Antibody substitutions against a DUF6883 domain-containing protein

A proline in an arginine-rich loop marks this site on a DUF6883 domain-containing protein, alongside two strands and a helix bearing a pair of tyrosines. The binder is an antibody Fv. Every structure and binding effect here is computed, and none is measured.

Target: MKLPNGDKAIVDLAKLLDYCLNPQHPRGRNKARVFASIGIQRAEAEYLRYALLVAAREGEAEPGGATAYGQRYTIDFGLARPSRTVRIRSSWIVRNGEELPRLTSCYVL

Starting Fv: VH: QVQLQQSGPELVRPGASVKISCKASGYILKYPNVNWVKQRPGQGLEWIGWILAYFDSIKYNEKFKGKATLTVDKSSSTAFMQLSSLTSEDSAVYFCATDLLAGMRYWGQGTTVTVSS VL: DIVMTQAAFSNPVTLGTSASISCRSSKSLIDDDGDNELYWYLQRPGQSPQLLIYRASNRLSGVPDRFSGSGSGTDFALRISRVEAEDVGVYYCGQDLETPYTFGTGTKLELK

The two are predicted to dock like this:
Amino acid sequence: MKLPNGDKAIVDLAKLLDYCLNPQHPRGRNKARVFASIGIQRAEAEYLRYALLVAAREGEAEPGGATAYGQRYTIDFGLARPSRTVRIRSSWIVRNGEELPRLTSCYVL
Amino acid sequence: QVQLQQSGPELVRPGASVKISCKASGYILKYPNVNWVKQRPGQGLEWIGWILAYFDSIKYNEKFKGKATLTVDKSSSTAFMQLSSLTSEDSAVYFCATDLLAGMRYWGQGTTVTVSS
Amino acid sequence: DIVMTQAAFSNPVTLGTSASISCRSSKSLIDDDGDNELYWYLQRPGQSPQLLIYRASNRLSGVPDRFSGSGSGTDFALRISRVEAEDVGVYYCGQDLETPYTFGTGTKLELK
């Protein structure tokens, strides 16, 4: 299925810089290390944000069930790189009382 | 929906060059990743190469090195393929194709190149 | 280069019956993530190729559920249940495992 309101998805650059691509983050540093191994570090955060926004719009979403905080979705997508295409898993939420999906995390599969 | 619009048909003489354009519409592709594919009449599909705009990276099928030159204009989200030193073997329909980040989900309408003496 | 092999013609089918199109690769198409990098396209007469199935078995949104892909490794099939007139055309398999990306020679689906 398509992510609801995926064309208006919210990807917070601070989430990318401070968590997904932050090698010093207690829970995100392993994600950041794998991203770095494929050439996506903090300097590439705008490219990763662009890719996540494209994936939210055009990717195939799988609903993860409702939680106390809202409805969750997962989108796996390919990201082309000079050496090979890598797969990225992105996680999204539509919070209760809101309409727009927000990125919660992403990592290389 | 993403749509790829290619430039119109070309009728050219042997030895000339042509440049085919491929522009995405529907929404802006800031870093277009574009594949090019050749189809000769009555034959199948042959991958020419890709260009990855963010990385400024180009990969050619070895058969097309020296024949095809791939470029992209990021400001207009337009990809180009130049074919040089044309011969009758270059007469074909040429497609651009993309899946916005990777792959070949969206295809242009094709550009027919006819090389006649 | 990975060679993709298809028969030139399917067996002719009657409208409303099923068809199956085979594809074989010269090398396993399973990538490092365990996914098969095998893709199915339909090219209707006078049209561009249209992606139907990605990574062997995943139907693209908007593609009718009568299309299904199966197989793994080197042997793949596209099944079309309840064939309709608009299903006529040439079906290509393609691989995205490694460059140069390669396609089968195409299988023409014909109606009786």
């Amino acid at each position: 299925m398509k992510l609801p309101n995926g064309d208006k998805a919210i990807v917070d650059l601070a989430k990318l810089l401070d968590y997904c691509l932050n090698p010093q983050h207690p829970r995100g540093r392993n994600k950041a290390r794998v991203f770095a191994s494929i050439g996506i570090q903090r300097a590439e955060a705008e490219y990763l944000r662009y890719a996540l926004l494209v994936a939210a719009r055009e990717g195939e979403a799988e609903p993860g069930g409702a939680t106390a905080y809202g409805q969750r979705y997962t989108i796996d997508f390919g990201l082309a790189r000079p050496s090979r295409t890598v797969r990225i898993r992105s996680s999204w939420i539509v919070r209760n009382g809101e309409e727009l999906p927000r990125l919660t995390s992403c990592y290389v599969l | 929906q993403v749509q790829l619009q290619q430039s119109g048909p070309e009728l050219v003489r042997p030895g000339a060059s042509v440049k085919i354009s491929c522009k995405a519409s529907g929404y802006i592709l800031k870093y277009p990743n574009v594949n090019w594919v050749k189809q000769r009449p009555g034959q199948g599909l042959e991958w020419i190469g890709w260009i990855l705009a963010y990385f400024d990276s180009i990969k050619y099928n070895e058969k097309f090195k020296g024949k095809a030159t791939l470029t992209v204009d990021k400001s207009s989200s337009t990809a180009f393929m130049q074919l040089s030193s044309l011969t009758s073997e270059d007469s074909a329909v040429y497609f651009c194709a993309t899946d916005l980040l990777a792959g070949m989900r969206y295809w242009g309408q094709g550009t027919t190149v006819t090389v006649s003496s | 280069d990975i060679v993709m092999t298809q028969a030139a013609f399917s067996n002719p089918v009657t409208l409303g019956t099923s068809a199956s199109i085979s594809c074989r690769s010269s090398k396993s198409l399973i990538d490092d993530d365990g996914d098969n990098e095998l893709y199915w396209y339909l090219q209707r007469p006078g049209q561009s190729p249209q992606l139907l199935i990605y990574r062997a078995s995943n139907r693209l949104s908007g593609v009718p559920d009568r299309f299904s892909g199966s197989g793994s490794g080197t042997d793949f099939a596209l099944r079309i249940s309840r064939v309709e007139a608009e299903d006529v055309g040439v079906y290509y398999c393609g691989q995205d495992l490694e460059t140069p990306y390669t396609f089968g020679t195409g299988t023409k689906l014909e109606l009786k």

Numbering runs sequentially along each chain. Antibody residues are labelled VH or VL, and unlabelled residues belong to the target. Each mutant is built on and compared with the working design, the best one so far.

Mutant 1 combines VH L52I, VH A102I and VL D35Y. VH Leu52 lies against Ala80, Arg81 and Pro82, VH Ala102 touches Gly78 and Ala80, and VL Asp35 forms a salt bridge with Arg87. Predicted engagement with the target fades. No reliable pose emerges, though the missing charge or crowding by branched side chains could be responsible.

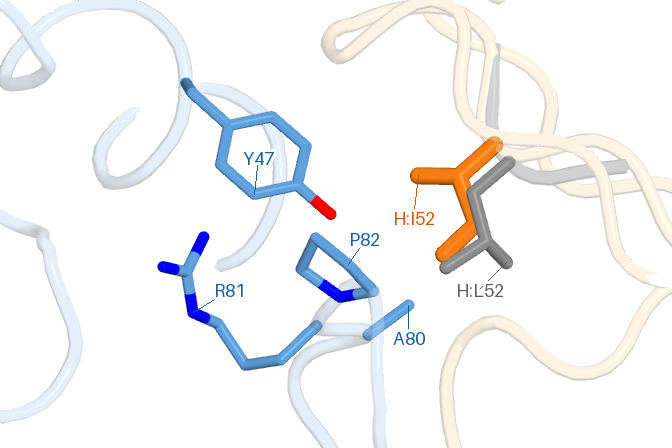
VH L52I near Tyr47 and Ala80 to Pro82, with the old side chain gray, the new one orange and target residues blue. The close-ups each come from a single predicted structure, whose polar contacts are dashed; the text counts only contacts that most of the models share.

Mutant 2 carries VH Y27F, A102Y and Y106N. The original residues respectively touch Arg57, rest on Gly78 and Ala80, and hydrogen-bond to Glu58. Introduced into the working design, these substitutions produce a large loss in predicted binding. The pose is uncertain, but tyrosine may not fit where alanine meets the strand.

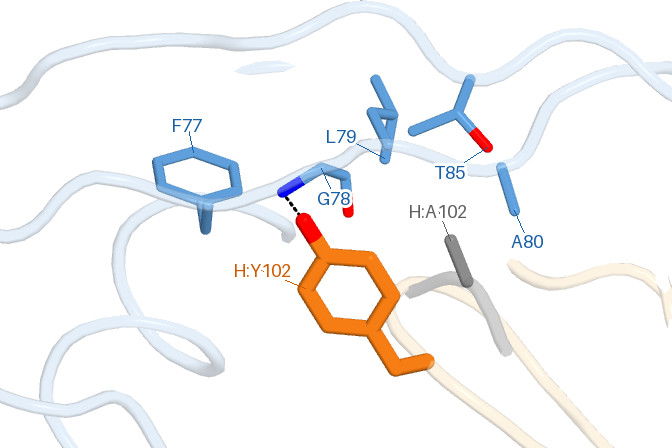
VH A102Y beside Phe77 to Ala80 and Thr85.

Mutant 3 pairs VH P32Y with VL D32S, where neither original residue has a steady target contact. Computed verdict: a large loss. The complex cannot be placed reliably, and the contacts do not explain the result.

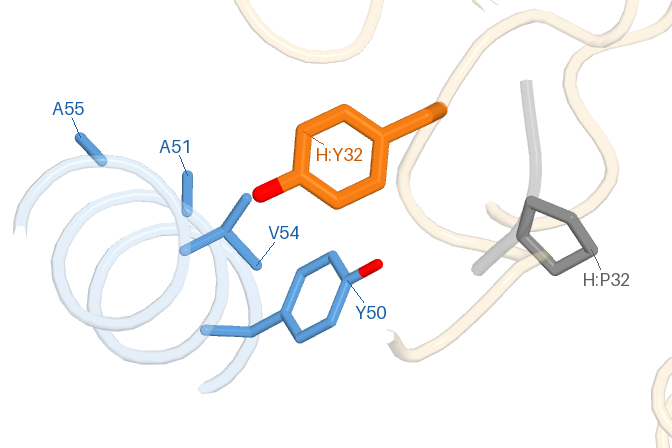
VH P32Y laid onto the earlier pose, near Tyr50, Ala51, Val54 and Ala55.

Mutant 4 makes VH Y54Q, VH L100P and VL S61G. VH Tyr54 touches Glu44 and Tyr47, VH Leu100 touches Val54 and Glu58, and VL Ser61 hydrogen-bonds to Glu60. Engagement is predicted to fall sharply. Without a dependable pose, one can only suspect lost helix packing or a CDR-H3 distorted by proline.

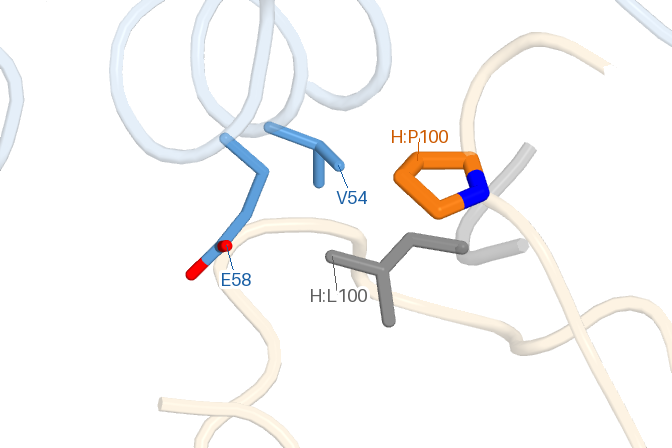
VH L100P laid onto the earlier pose, near Val54 and Glu58.

Mutant 5 introduces VH L29R and S57K. The leucine grazes Tyr50, and the serine sits against Pro82. Together the substitutions produce a large drop in modelled binding. The new contacts are unresolved, but added positive charge may sit poorly near the target's arginine-rich loop.

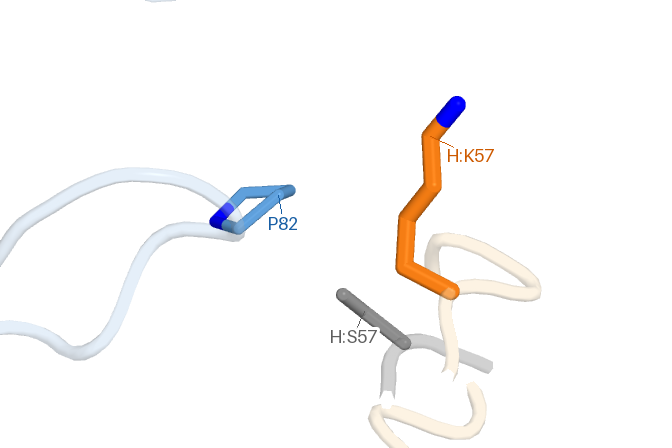
VH S57K beside Pro82.

Mutant 6 combines VH N33Y, VH D99Q and VL L60A. VH Asn33 only brushes Tyr47 and Ala80, VH Asp99 has no steady contact, and VL Leu60 grazes Glu60. Predicted verdict: a large gain, making this the working design. VH Tyr33 now covers Ala80, Arg81 and Pro82, VH Gln99 reaches Ala80, and VL Ala60 has no lasting contact. The pose shifts as well. VH Tyr27 moves from Arg57 to Tyr50, while VH Ile28 takes over packing and backbone hydrogen bonding to Tyr50 from VH Lys30 and VH Tyr31. Fuller coverage of the loop plausibly helps, although no single substitution can take the credit.

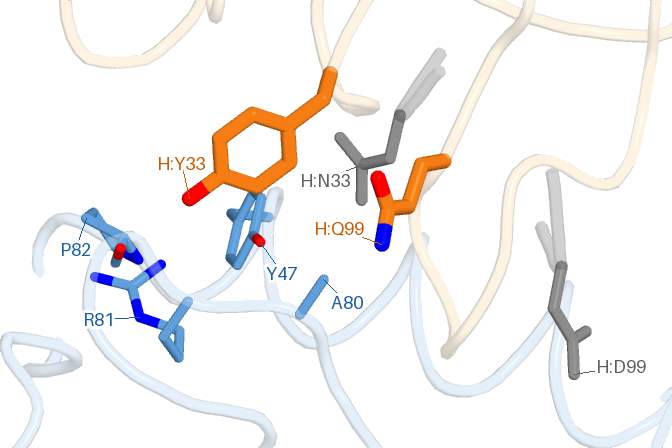
VH N33Y and D99Q with Tyr47, Ala80, Arg81 and Pro82.

Mutant 7 pairs VH Y33R with VL D33Y. VH Tyr33 lies along Ala80 to Pro82, and VL Asp33 forms a salt bridge with Arg84. Predicted engagement intensifies, and both substitutions join the working design. VH Arg33 touches Ala80 and hydrogen-bonds to the Arg81 backbone, while VL Tyr33 rests on Val86 and Arg87. VH Trp50, VH Leu52 and VH Phe55 gain contact with Pro82. This added packing may outweigh the losses, which include the salt bridge and a backbone bond between VH Ala102 and Gly78.

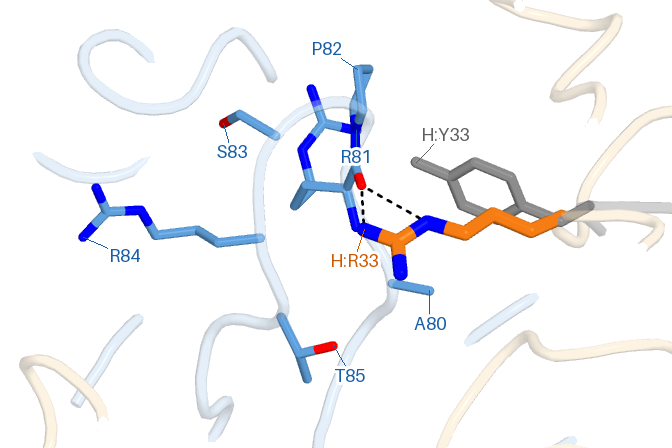
VH Y33R beside the stretch from Ala80 to Thr85.

Mutant 8 carries VH Y54R, F55M and L100Y. VH Tyr54 touches Tyr47 and bonds to the Ala43 backbone, and VH Phe55 spans Glu44, Tyr47, Arg81 and Pro82. VH Leu100 nestles among Tyr50, Val54 and Leu79, its backbone bonded to that of Ala80. In the working design, the trio produces a large predicted loss of binding. No trustworthy pose results, but removing two rings from around Tyr47 is a plausible cost.

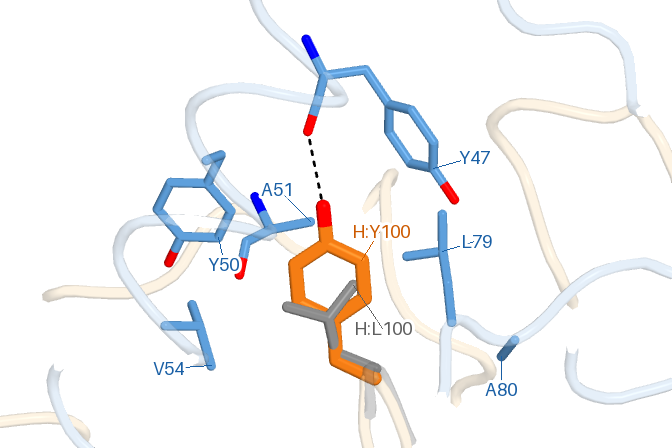
VH L100Y among Tyr47, Tyr50, Ala51, Val54, Leu79 and Ala80.

Mutant 9 makes VH I28P, VH R33S and VL I30V. VH Ile28 holds Tyr50 through packing and a backbone hydrogen bond, VH Arg33 engages Ala80 and Arg81, and VL Ile30 has no steady contact. Computed verdict: a large loss. The proline still touches Tyr50 but loses the bond, the serine and valine make no lasting contact, and VH Phe55 leaves Glu44 and Pro82. Serine is probably too short, and proline restricts the backbone and lacks an amide hydrogen.

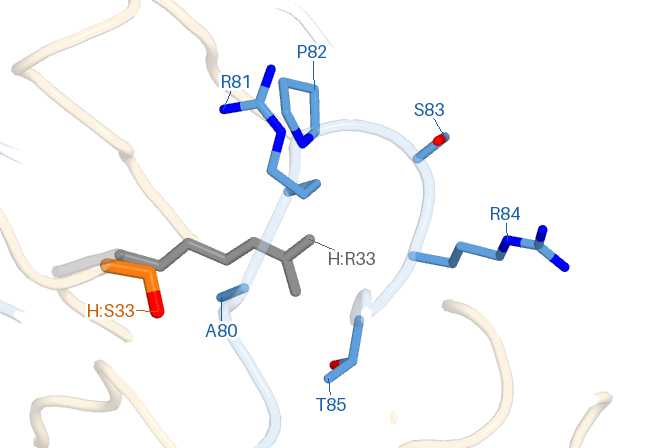
VH R33S beside Ala80 to Thr85.

Mutant 10 combines VH Y54G, VH L100F and VL R55P. VH Tyr54 meets Ala43 and Tyr47, VH Leu100 sits among Tyr50, Val54 and Leu79, and VL Arg55 lies near the similarly charged Arg87. Engagement is expected to weaken. The phenylalanine keeps the leucine's contacts and adds Tyr47 and Ala51, while the glycine and proline lose touch with the target. Losing the tyrosine, or disturbing the loop backbones, may outweigh the extra packing and any relief from repulsion.

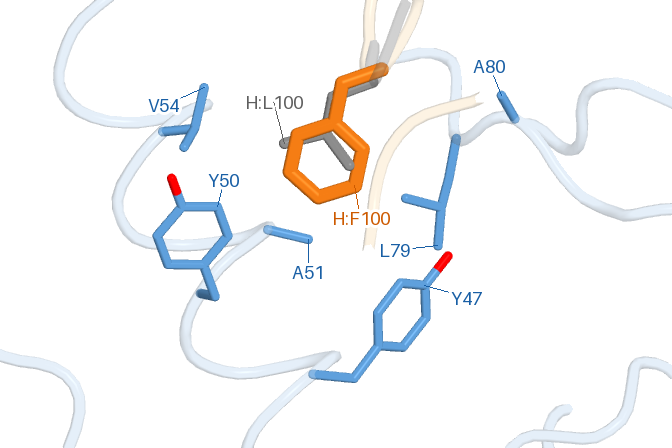
VH L100F among Tyr47, Tyr50, Ala51, Val54, Leu79 and Ala80.

Mutant 11 introduces VH L100Y, VL D35L and VL S61N. The leucine occupies the hydrophobic patch around Val54, the aspartate pairs with Arg87, and the serine hydrogen-bonds to Lys2. These substitutions produce a steep fall in predicted binding. VH Tyr100 bonds to the Ala51 backbone but gives up Leu79 and Ala80. VL Leu35 touches Arg87 without pairing its charge, VL Asn61 makes only glancing contacts, and VH Tyr54 loses its Ala43 bond. One new hydrogen bond apparently cannot repay so many lost interactions.

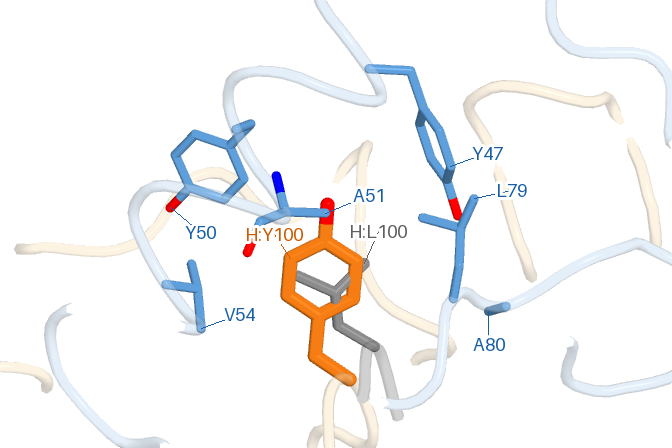
VH L100Y with Tyr50, Ala51, Val54, Leu79 and Ala80.

Mutant 12 carries VH L100D, L101Q and Y106F. The two leucines together cover Tyr50, Val54, Ala55, Phe77 and Leu79, and the tyrosine leans on and hydrogen-bonds to Glu58. Predicted verdict: a large loss. The aspartate merely skims Val54, the glutamine retains only Phe77, and the phenylalanine lets go of Glu58. Polar side chains probably suit this oily surface poorly, and the missing hydroxyl may add to the cost.

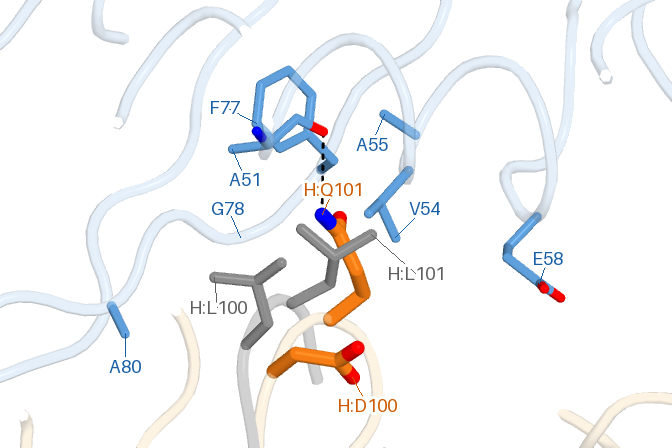
VH L100D and L101Q near Ala51, Val54, Ala55, Glu58 and Phe77.

Mutant 13 pairs VL Y33R with VL S61G. The tyrosine rests on Val86 and Arg87, and the serine bonds to Lys2. Predicted engagement remains about steady, and the working design is unchanged. The arginine still touches Arg87, while the glycine scarcely reaches Lys2. Both positions seem tolerant, though opposing effects could be cancelling.

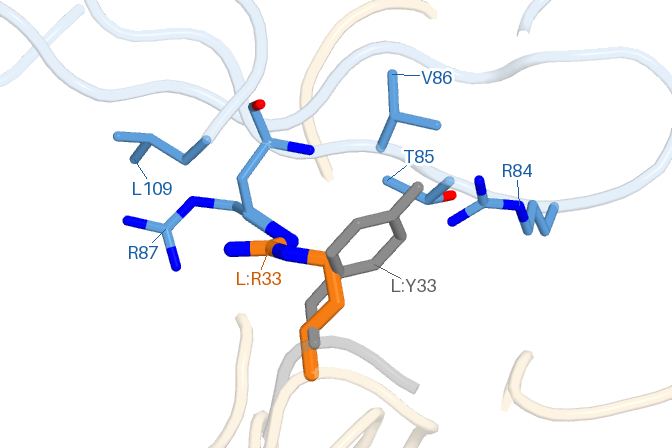
VL Y33R near Arg84 to Arg87 and Leu109.

Mutant 14 makes VH Y31G and Y106I. The first tyrosine lies against Tyr47 and Tyr50, and the second holds Glu58. Introduced into the working design, the pair produces a large loss in computed binding. The glycine only brushes Tyr47, the isoleucine has no steady contact, and VH Ile28 loses Tyr50. Both tyrosines may help seat the antibody along the helix.

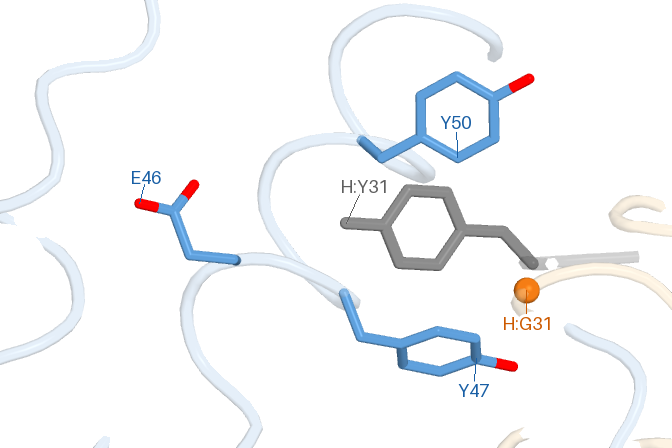
VH Y31G beside Glu46, Tyr47 and Tyr50.

Mutant 15 combines VH I28P and R33Y. The isoleucine touches Tyr50 and bonds to it through its backbone, while the arginine engages Ala80 and the Arg81 backbone. Modelled verdict: a large loss. The tyrosine preserves both of the arginine's contacts, but proline again drops the Tyr50 bond, and VH Tyr106 loses its packing against Glu58. That casts suspicion on the proline, although it is never tested alone.

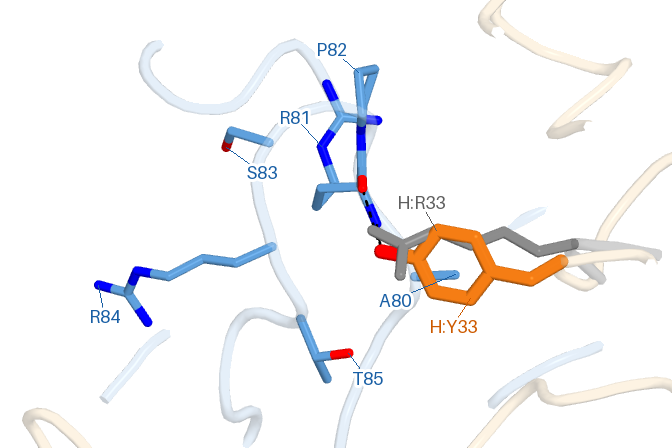
VH R33Y beside Ala80 to Thr85.

The best design overall is mutant 7, which has a confidently modelled interface and is predicted to bind far better than the start. Its net substitutions are VH N33R, VH D99Q, VL D33Y and VL L60A.

Final Fv: VH: QVQLQQSGPELVRPGASVKISCKASGYILKYPRVNWVKQRPGQGLEWIGWILAYFDSIKYNEKFKGKATLTVDKSSSTAFMQLSSLTSEDSAVYFCATQLLAGMRYWGQGTTVTVSS VL: DIVMTQAAFSNPVTLGTSASISCRSSKSLIDDYGDNELYWYLQRPGQSPQLLIYRASNRASGVPDRFSGSGSGTDFALRISRVEAEDVGVYYCGQDLETPYTFGTGTKLELK

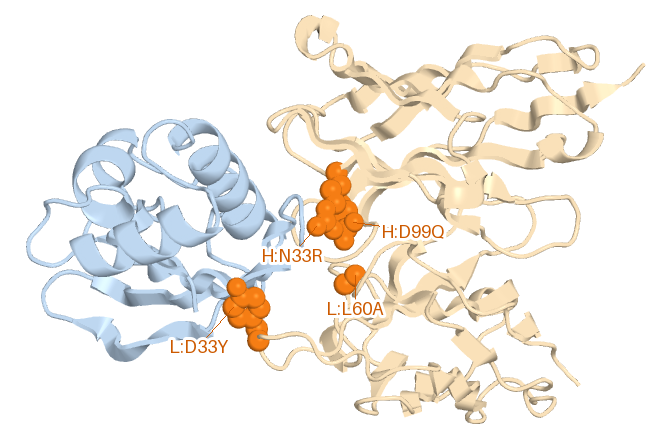
The final complex, with the target pale blue, the binder pale orange and side chains that differ from the start as orange spheres.

Because every mutant changes several residues, preferences at single positions are inferences. On the helix and neighbouring strand, the predictions favor hydrophobic side chains at VH 100 and 101, aromatic rings at VH 31, 54 and 55 around Tyr47, and a VH 28 backbone free to bond with Tyr50. Glu58 is served by VH Arg105 and VH Tyr106.

At the loop, they favor a long hydrogen-bonding side chain at VH 33 that reaches Ala80 and Arg81, with VH Trp50, VH Leu52 and VH Phe55 gathered around Pro82. VL Asp35 supplies a countercharge for Arg87, while VL 33 and 61 look more forgiving. The predictions disfavor combinations that put polar groups on the hydrophobic patch, strip away the aromatic rings or introduce proline into the binding loops.